The target is an acetyltransferase of the GNAT family from Clostridiaceae. Its binding site spans several β-strands and the helices and loops beside them, and the starting design is a 69-residue minibinder.

Target sequence: MDSAKKSIFQLKNYKVKKLDFEKDLKALLQLCENCKDFYELNGIESVNLETAKEIFKELPPGKEYDSKMVIGVYNDKDTLIGIIEGVTDFPENYTWYIGQMMISVDYRNKGLGEEFYRGFEKWAVMNSVNCIKLGVLEENTNGLRFWKRMGFRIIKKIDNFKIGNIETTAFKMENDLK

Starting binder sequence: MIFVKAGVEENGDFYIYVYEDPRDDDPIEVYRFPKEDRREYSRKARELIDEYDLDVLWMPGKGVIFVPR

A model of the two together, with the target as the first chain:
Amino acid sequence: MDSAKKSIFQLKNYKVKKLDFEKDLKALLQLCENCKDFYELNGIESVNLETAKEIFKELPPGKEYDSKMVIGVYNDKDTLIGIIEGVTDFPENYTWYIGQMMISVDYRNKGLGEEFYRGFEKWAVMNSVNCIKLGVLEENTNGLRFWKRMGFRIIKKIDNFKIGNIETTAFKMENDLK
Amino acid sequence: MIFVKAGVEENGDFYIYVYEDPRDDDPIEVYRFPKEDRREYSRKARELIDEYDLDVLWMPGKGVIFVPR
């Protein structure tokens, strides 16, 4: 019940909160529109309202929405400037899975991404998480470099699968927190 | 090599596609579930994961992809 349900992490100069579908959908759409390059790298041709709705609605089989996380970071003007989206205890207990992380283009390469992830990581450890996992496409070289710098390593390479009309390579990465 | 994709459609319904090869355009099996049947969707996904000894890869906007371990 305890630490994961009681309080979310905070950053020194930025507010962090769990996003709510009813209250925060418009802000999330604006962030998605400001991150079109992220979607292009993931083979997604357009960004629209459904794009933002999917962030809230995507749920792996076997999980319930009480395991879903959509964590937003805000600047001092109350603008949503980044998210981490994921699920707890997936694919196994004591593992959190990040589905996606986005930082507004105006806030990139200023240390925010690392600060945000490190806050999230510490919060995961406080919730007894042993491992954080994610997938990243080979073409996302900046993302690969970022995740390696955060302590993730590649544990599986999946070649020659299709996303839409393109054949691609994906890496499964993990950060062992023990 | 079996490759499974599971996800949620725009209307909230669930799908599971089973491919013989990750490069194939057409799945060899298709399962669809109304949005009210999340339990059946999850049960079928579990069955396929167990049958084919699958691991998970989750990709933004593309649903959940299961590949052999």

The site includes a loop around target Pro61, nonpolar strand residues such as Val87, Leu137 and Phe161, and the basic Lys156 and Lys172. However plausible, the structures and binding effects described here are computed predictions, not measurements. Each trial changes only the binder and is compared with the current lead, the best design so far.

## Trial 1: Ala6Phe, Asp24Ala, Tyr41Phe

Binder Tyr41 rests against target Pro61, which Ala6 only grazes, while Asp24 has no lasting contact. The variant looks like a worse binder than the starting design in the predictions. Both new phenylalanines meet Pro61, but binder Val64 loses it, perhaps through crowding.

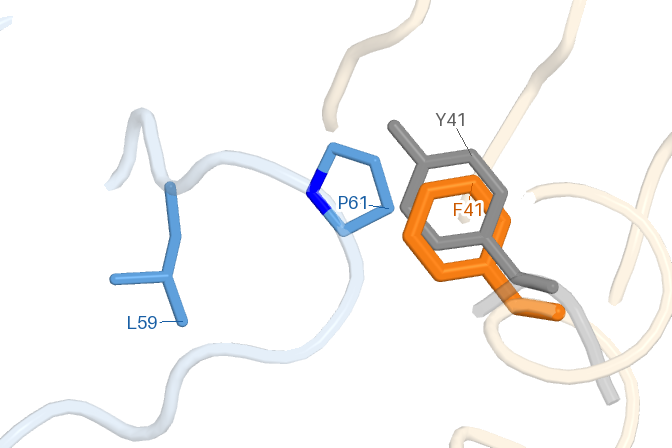
Tyr41Phe beside target Leu59 and Pro61, with the old side chain gray, the new one orange and target residues blue. Throughout, dashed lines are the polar contacts of just the one model drawn; only those that persist from model to model count as bonds in the text.

## Trial 2: Phe3Val, Asp24Ala, Glu51Lys

Of these binder residues, only Phe3 steadily touches the target, at Phe161. In silico, the variant's affinity is on par with the current lead, which is retained. None of the replacements makes a lasting contact, suggesting that the aromatic contact at position 3 is dispensable.

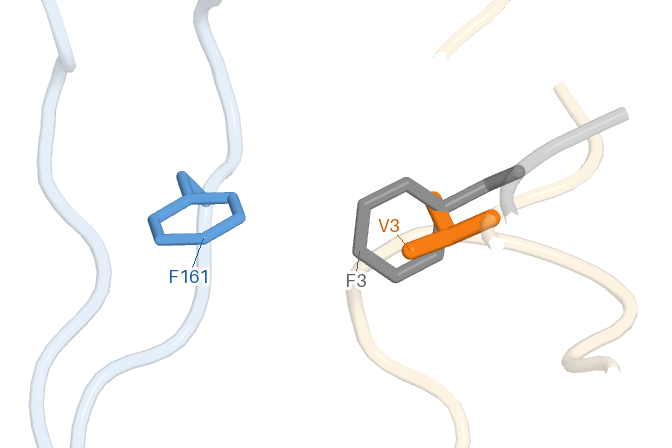
Phe3Val beside target Phe161.

## Trial 3: Ala6Tyr, Glu10Val, Trp58Asn

Trp58, on the binder's fourth strand, lies across target Glu85, Gly86, Val87, Tyr97 and Gly99. Binder Ala6 grazes target Pro61, and Glu10 sits against the like-charged target Glu50. The variant is predicted to underperform the current lead by a wide margin. It cannot be placed reliably on the target; losing the broad indole surface is a plausible cause, though not an isolated one.

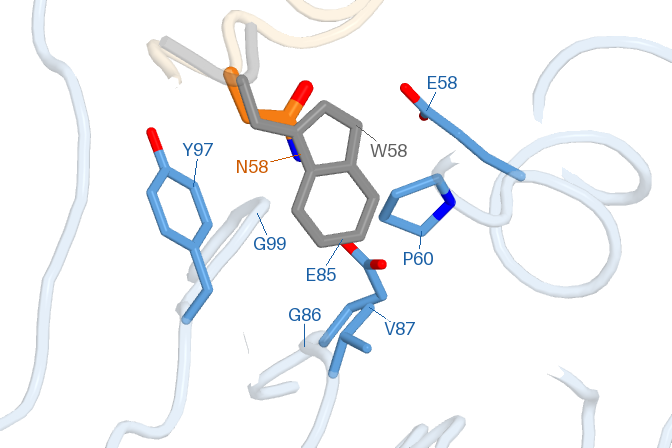
Trp58Asn with target residues including Glu85, Val87 and Tyr97.

## Trial 4: Asp55Glu, Met59Leu

On the same strand, Asp55 forms a salt bridge with target Lys172, and Met59 touches target Gly135 and Leu137. As modelled, this variant looks like a better binder and becomes the current lead. Glu55 pairs with both target Lys156 and Lys172, while Leu59 adds target Val136, Phe161 and Ala170. Glutamate's longer reach and leucine's branched shape may each improve the fit.

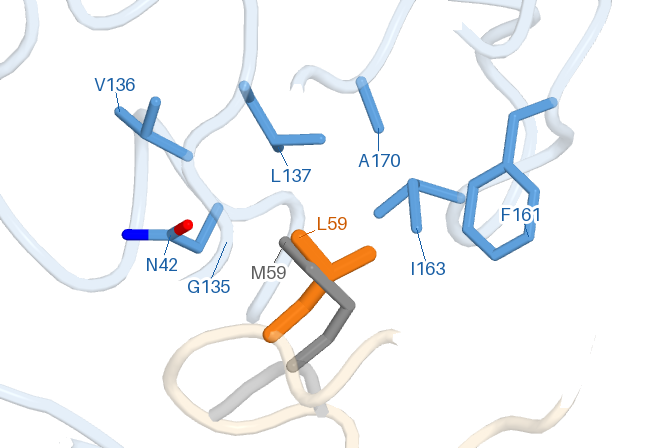
Met59Leu among target Gly135, Val136, Leu137, Phe161 and Ala170.

## Trial 5: Tyr41Glu, Phe66Leu

Tyr41 on the binder's helix and Phe66 on its fifth strand both press against target Pro61. Computed affinity declines sharply relative to the current lead. Glu41 still touches the proline, but Leu66 has no steady partner. Aromatic faces stack well on proline, so removing both rings probably undermines this patch.

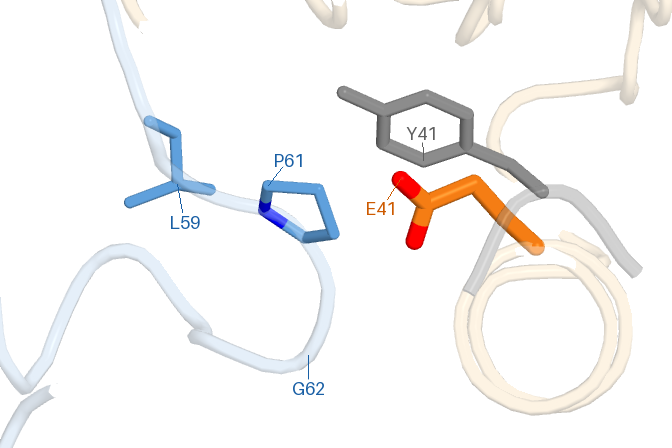
Tyr41Glu beside target Leu59, Pro61 and Gly62.

## Trial 6: Leu59Arg, Val64Phe

Binder Leu59 occupies the pocket around target Leu137, while Val64 touches target Pro60 and makes a backbone hydrogen bond to target Glu58. The variant is expected to underperform the current lead substantially. Phe64 spreads along target residues 58 to 61, but Arg59 reaches only target Leu137 and Ile163. A long, charged side chain probably suits this nonpolar pocket poorly.

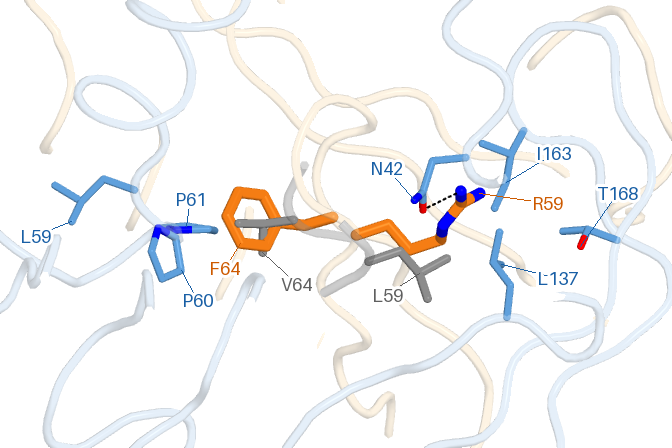
Leu59Arg and Val64Phe with target Pro60, Pro61, Leu137 and Ile163.

## Trial 7: Ala6Arg, Glu10Asn

In the current lead, Ala6 contacts target Pro61, and Glu10 makes a salt bridge to target Lys53 and a backbone hydrogen bond to target Lys57. The modelled variant looks like a much worse binder. Arg6 gains a salt bridge with target Glu58, but Asn10 only brushes the surface. The lost bonds at position 10, or the cost of accommodating arginine, may outweigh that gain.

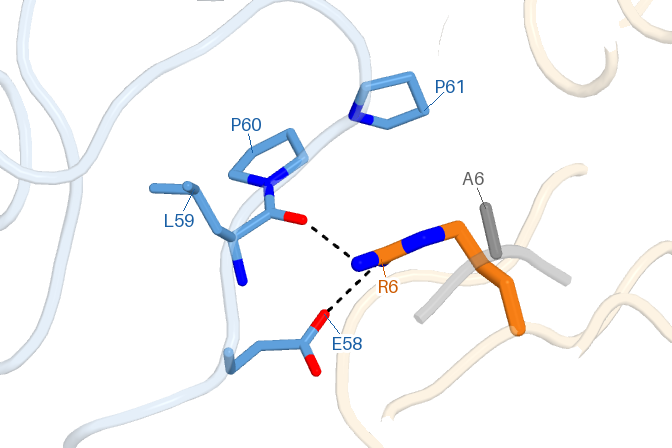
Ala6Arg beside target Glu58, Leu59, Pro60 and Pro61.

## Trial 8: Leu57Phe, Lys62Arg

Binder Leu57 lies against target Ile158 and Lys172, and Lys62 against target Ile44 and Ile163. In silico, affinity declines relative to the current lead. Phe57 adds target Ala170 and Phe171, and Arg62 hydrogen-bonds to the target backbone at Asn42 and Gly43. These gains come with a few losses elsewhere, and the contacts do not clearly explain the decline.

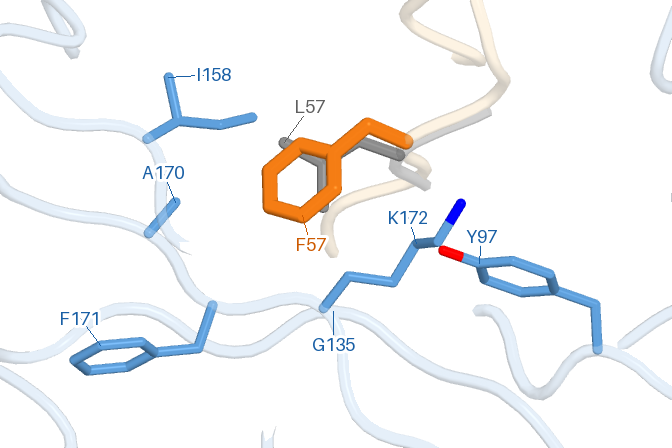
Leu57Phe with target Ile158, Ala170, Phe171 and Lys172.

## Trial 9: Arg38Tyr, Leu57Glu, Leu59Ala

Binder Arg38 pairs with target Glu64, while the two leucines cover target strand residues including Ile158 and Leu137. The variant is predicted to fall far short of the current lead. No dependable bound arrangement emerges, plausibly because a salt bridge and two hydrophobic anchors disappear together.

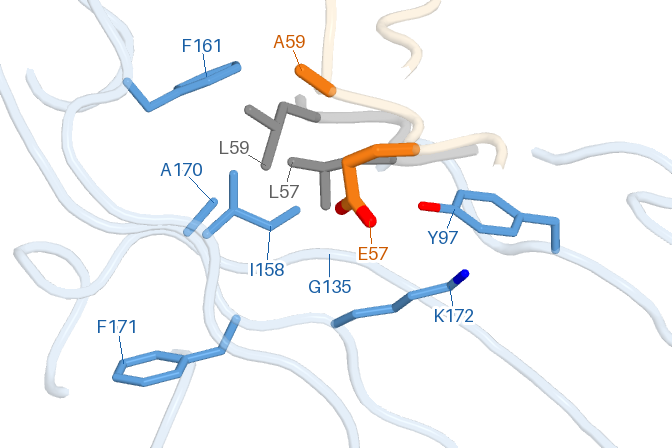
Leu57Glu and Leu59Ala with target Ile158, Phe161, Ala170 and Lys172.

## Trial 10: Asp25Ser, Lys62His, Val64Phe

Binder Asp25 forms a salt bridge with target Lys162, Lys62 touches target Ile44 and Ile163, and Val64 meets target Glu58 and Pro60. The variant looks like a better binder in the predictions, and all three changes are carried forward. Ser25 hydrogen-bonds to Lys162, His62 bonds to the backbone of target Asn42, and Phe64 covers target Glu58, Leu59, Pro60 and Phe90. Any of these may contribute. Val64Phe is evidently tolerable here, which points toward Arg59 as the problem in trial 6.

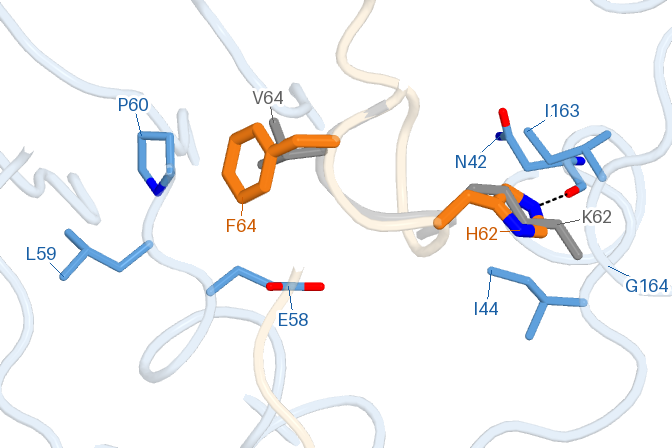
Lys62His and Val64Phe with target Asn42, Glu58, Pro60 and Ile163.

## Trial 11: Ala6Gln, Leu59Phe, Pro60Ala

Binder Ala6 touches target Pro61, binder Leu59 fills its pocket, and binder Pro60 rests on target Phe38, Asn42 and Gln100. Computed affinity drops steeply relative to the current lead. Gln6 and Phe59 keep their predecessors' partners, whereas Ala60 retains only Gln100. A more flexible, less well packed loop or an overfilled pocket could be responsible.

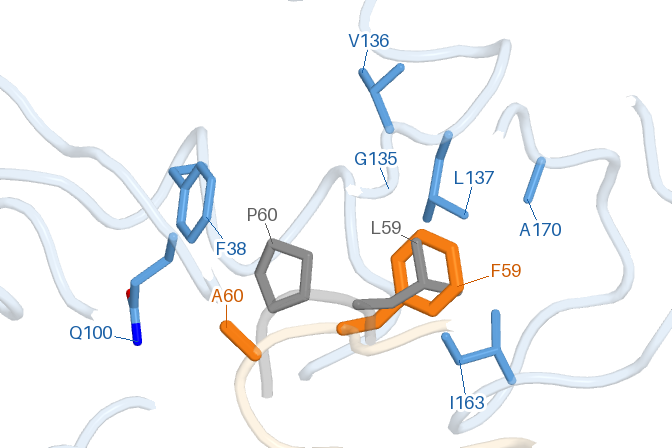
Leu59Phe and Pro60Ala with target Phe38, Gln100, Leu137 and Ala170.

## Trial 12: Val8Asn, Trp58Asn, Phe66Trp

Binder Val8 contacts target Lys57 and Glu58, Trp58 spans the strands around target Val87 and Tyr97, and Phe66 touches target Pro61. The variant is expected to underperform the current lead. Asn8 scarcely reaches Lys57 and Asn58 keeps only Tyr97, although Trp66 adds target Phe90. The smaller, polar residues probably give up more packing than the new tryptophan supplies.

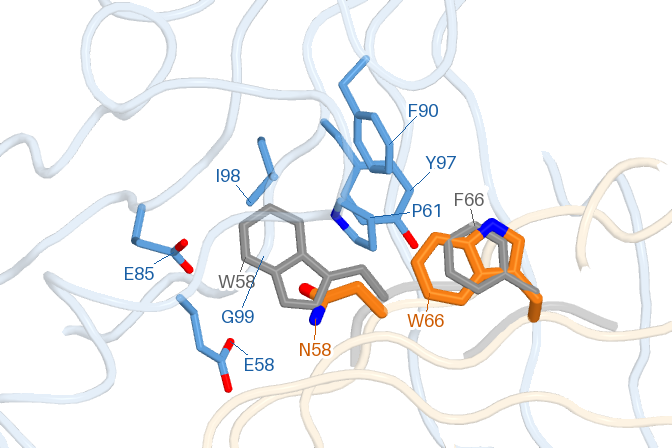
Trp58Asn and Phe66Trp with target Pro61, Glu85, Phe90 and Tyr97.

## Trial 13: Ser42Val, Leu59Phe

Ser42 on the binder's helix hydrogen-bonds to the backbone of target Gly62, and binder Leu59 sits by target Leu137. As modelled, the variant looks like a far worse binder than the current lead. Val42 touches the loop without that bond, Phe59 keeps the same neighbours, and binder Val8 loses its contacts. Both variants carrying Phe59 fare badly, suggesting that the ring is too bulky, but neither tests it alone.

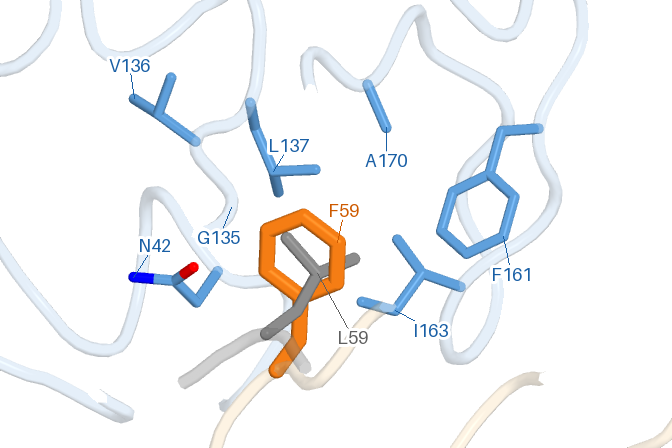
Leu59Phe among target Val136, Leu137, Phe161, Ile163 and Ala170.

## Trial 14: Leu57Ala, Gly61Glu

Binder Leu57 contacts target Ile158 and Lys172, while the loop residue Gly61 skims target Ile44, Glu54 and Gln100. In silico, affinity falls far below that of the current lead. Ala57 makes only glancing contact, and Glu61 hydrogen-bonds to Gln100 but lies near Glu54. Lost packing and charge repulsion are both likely costs.

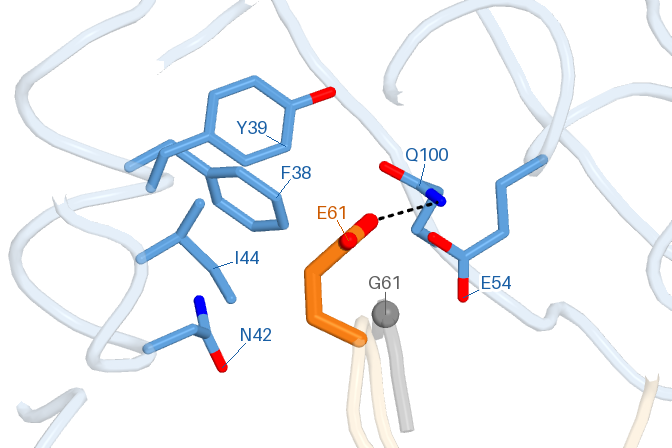
Gly61Glu with target Tyr39, Ile44, Glu54 and Gln100.

## Trial 15: Ala6Val, Val8Ile, Phe64Pro

These binder residues line the target segment from Lys57 to Pro61, with Phe64 also reaching target Phe90. The variant is predicted to perform like the current lead, which is kept. Val6 and Ile8 touch only lightly, and Pro64 retains just target Pro60. Regained contacts from binder Phe3 and Ile65 to target Phe161 may compensate, or the ring at position 64 may matter little.

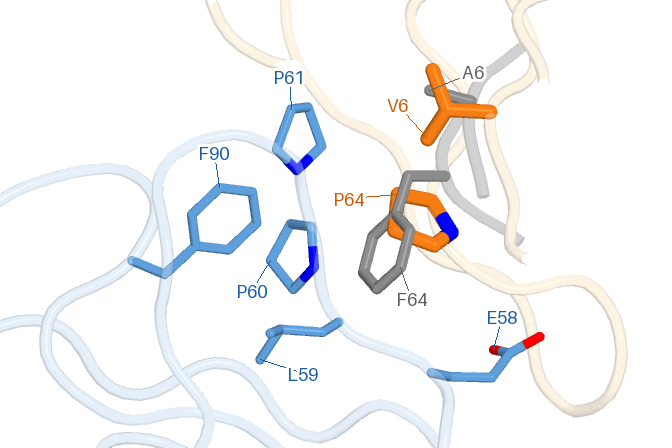
Phe64Pro and Ala6Val with target Glu58, Pro60, Pro61 and Phe90.

## The resulting design

The best design comes from trial 10 and carries Asp25Ser, Asp55Glu, Met59Leu, Lys62His and Val64Phe. It is predicted to bind far better than the starting design, through a confidently modelled interface.

Final binder sequence: MIFVKAGVEENGDFYIYVYEDPRDSDPIEVYRFPKEDRREYSRKARELIDEYDLEVLWLPGHGFIFVPR

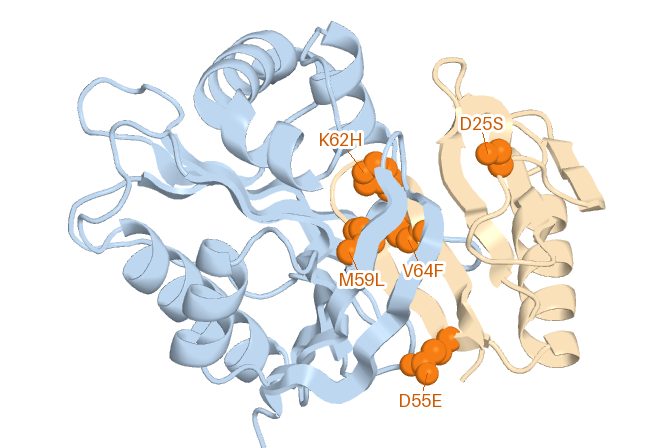
The final complex, with the target pale blue, the binder pale orange and side chains that differ from the start as orange spheres.

The predictions favor an interface centred on the binder's fourth strand, although each preference is inferred from combined changes. Glutamate at position 55 reaches two target lysines, leucines at 57 and 59 fit nonpolar surfaces, and tryptophan at 58 covers the strands around target Tyr97. Just beyond, proline at 60, glycine at 61 and histidine at 62 suit the region near target Asn42. The target's Pro61 loop appears to prefer aromatic residues at binder positions 41 and 66, a small residue at 6 and a hydrogen-bonding serine at 42, while positions 3 and 64 seem more permissive.

The predictions disfavor variants that put a charged, aromatic or very small side chain at 57 or 59, shrink binder Trp58, strip the rings from around target Pro61, or place an acid beside target Glu54.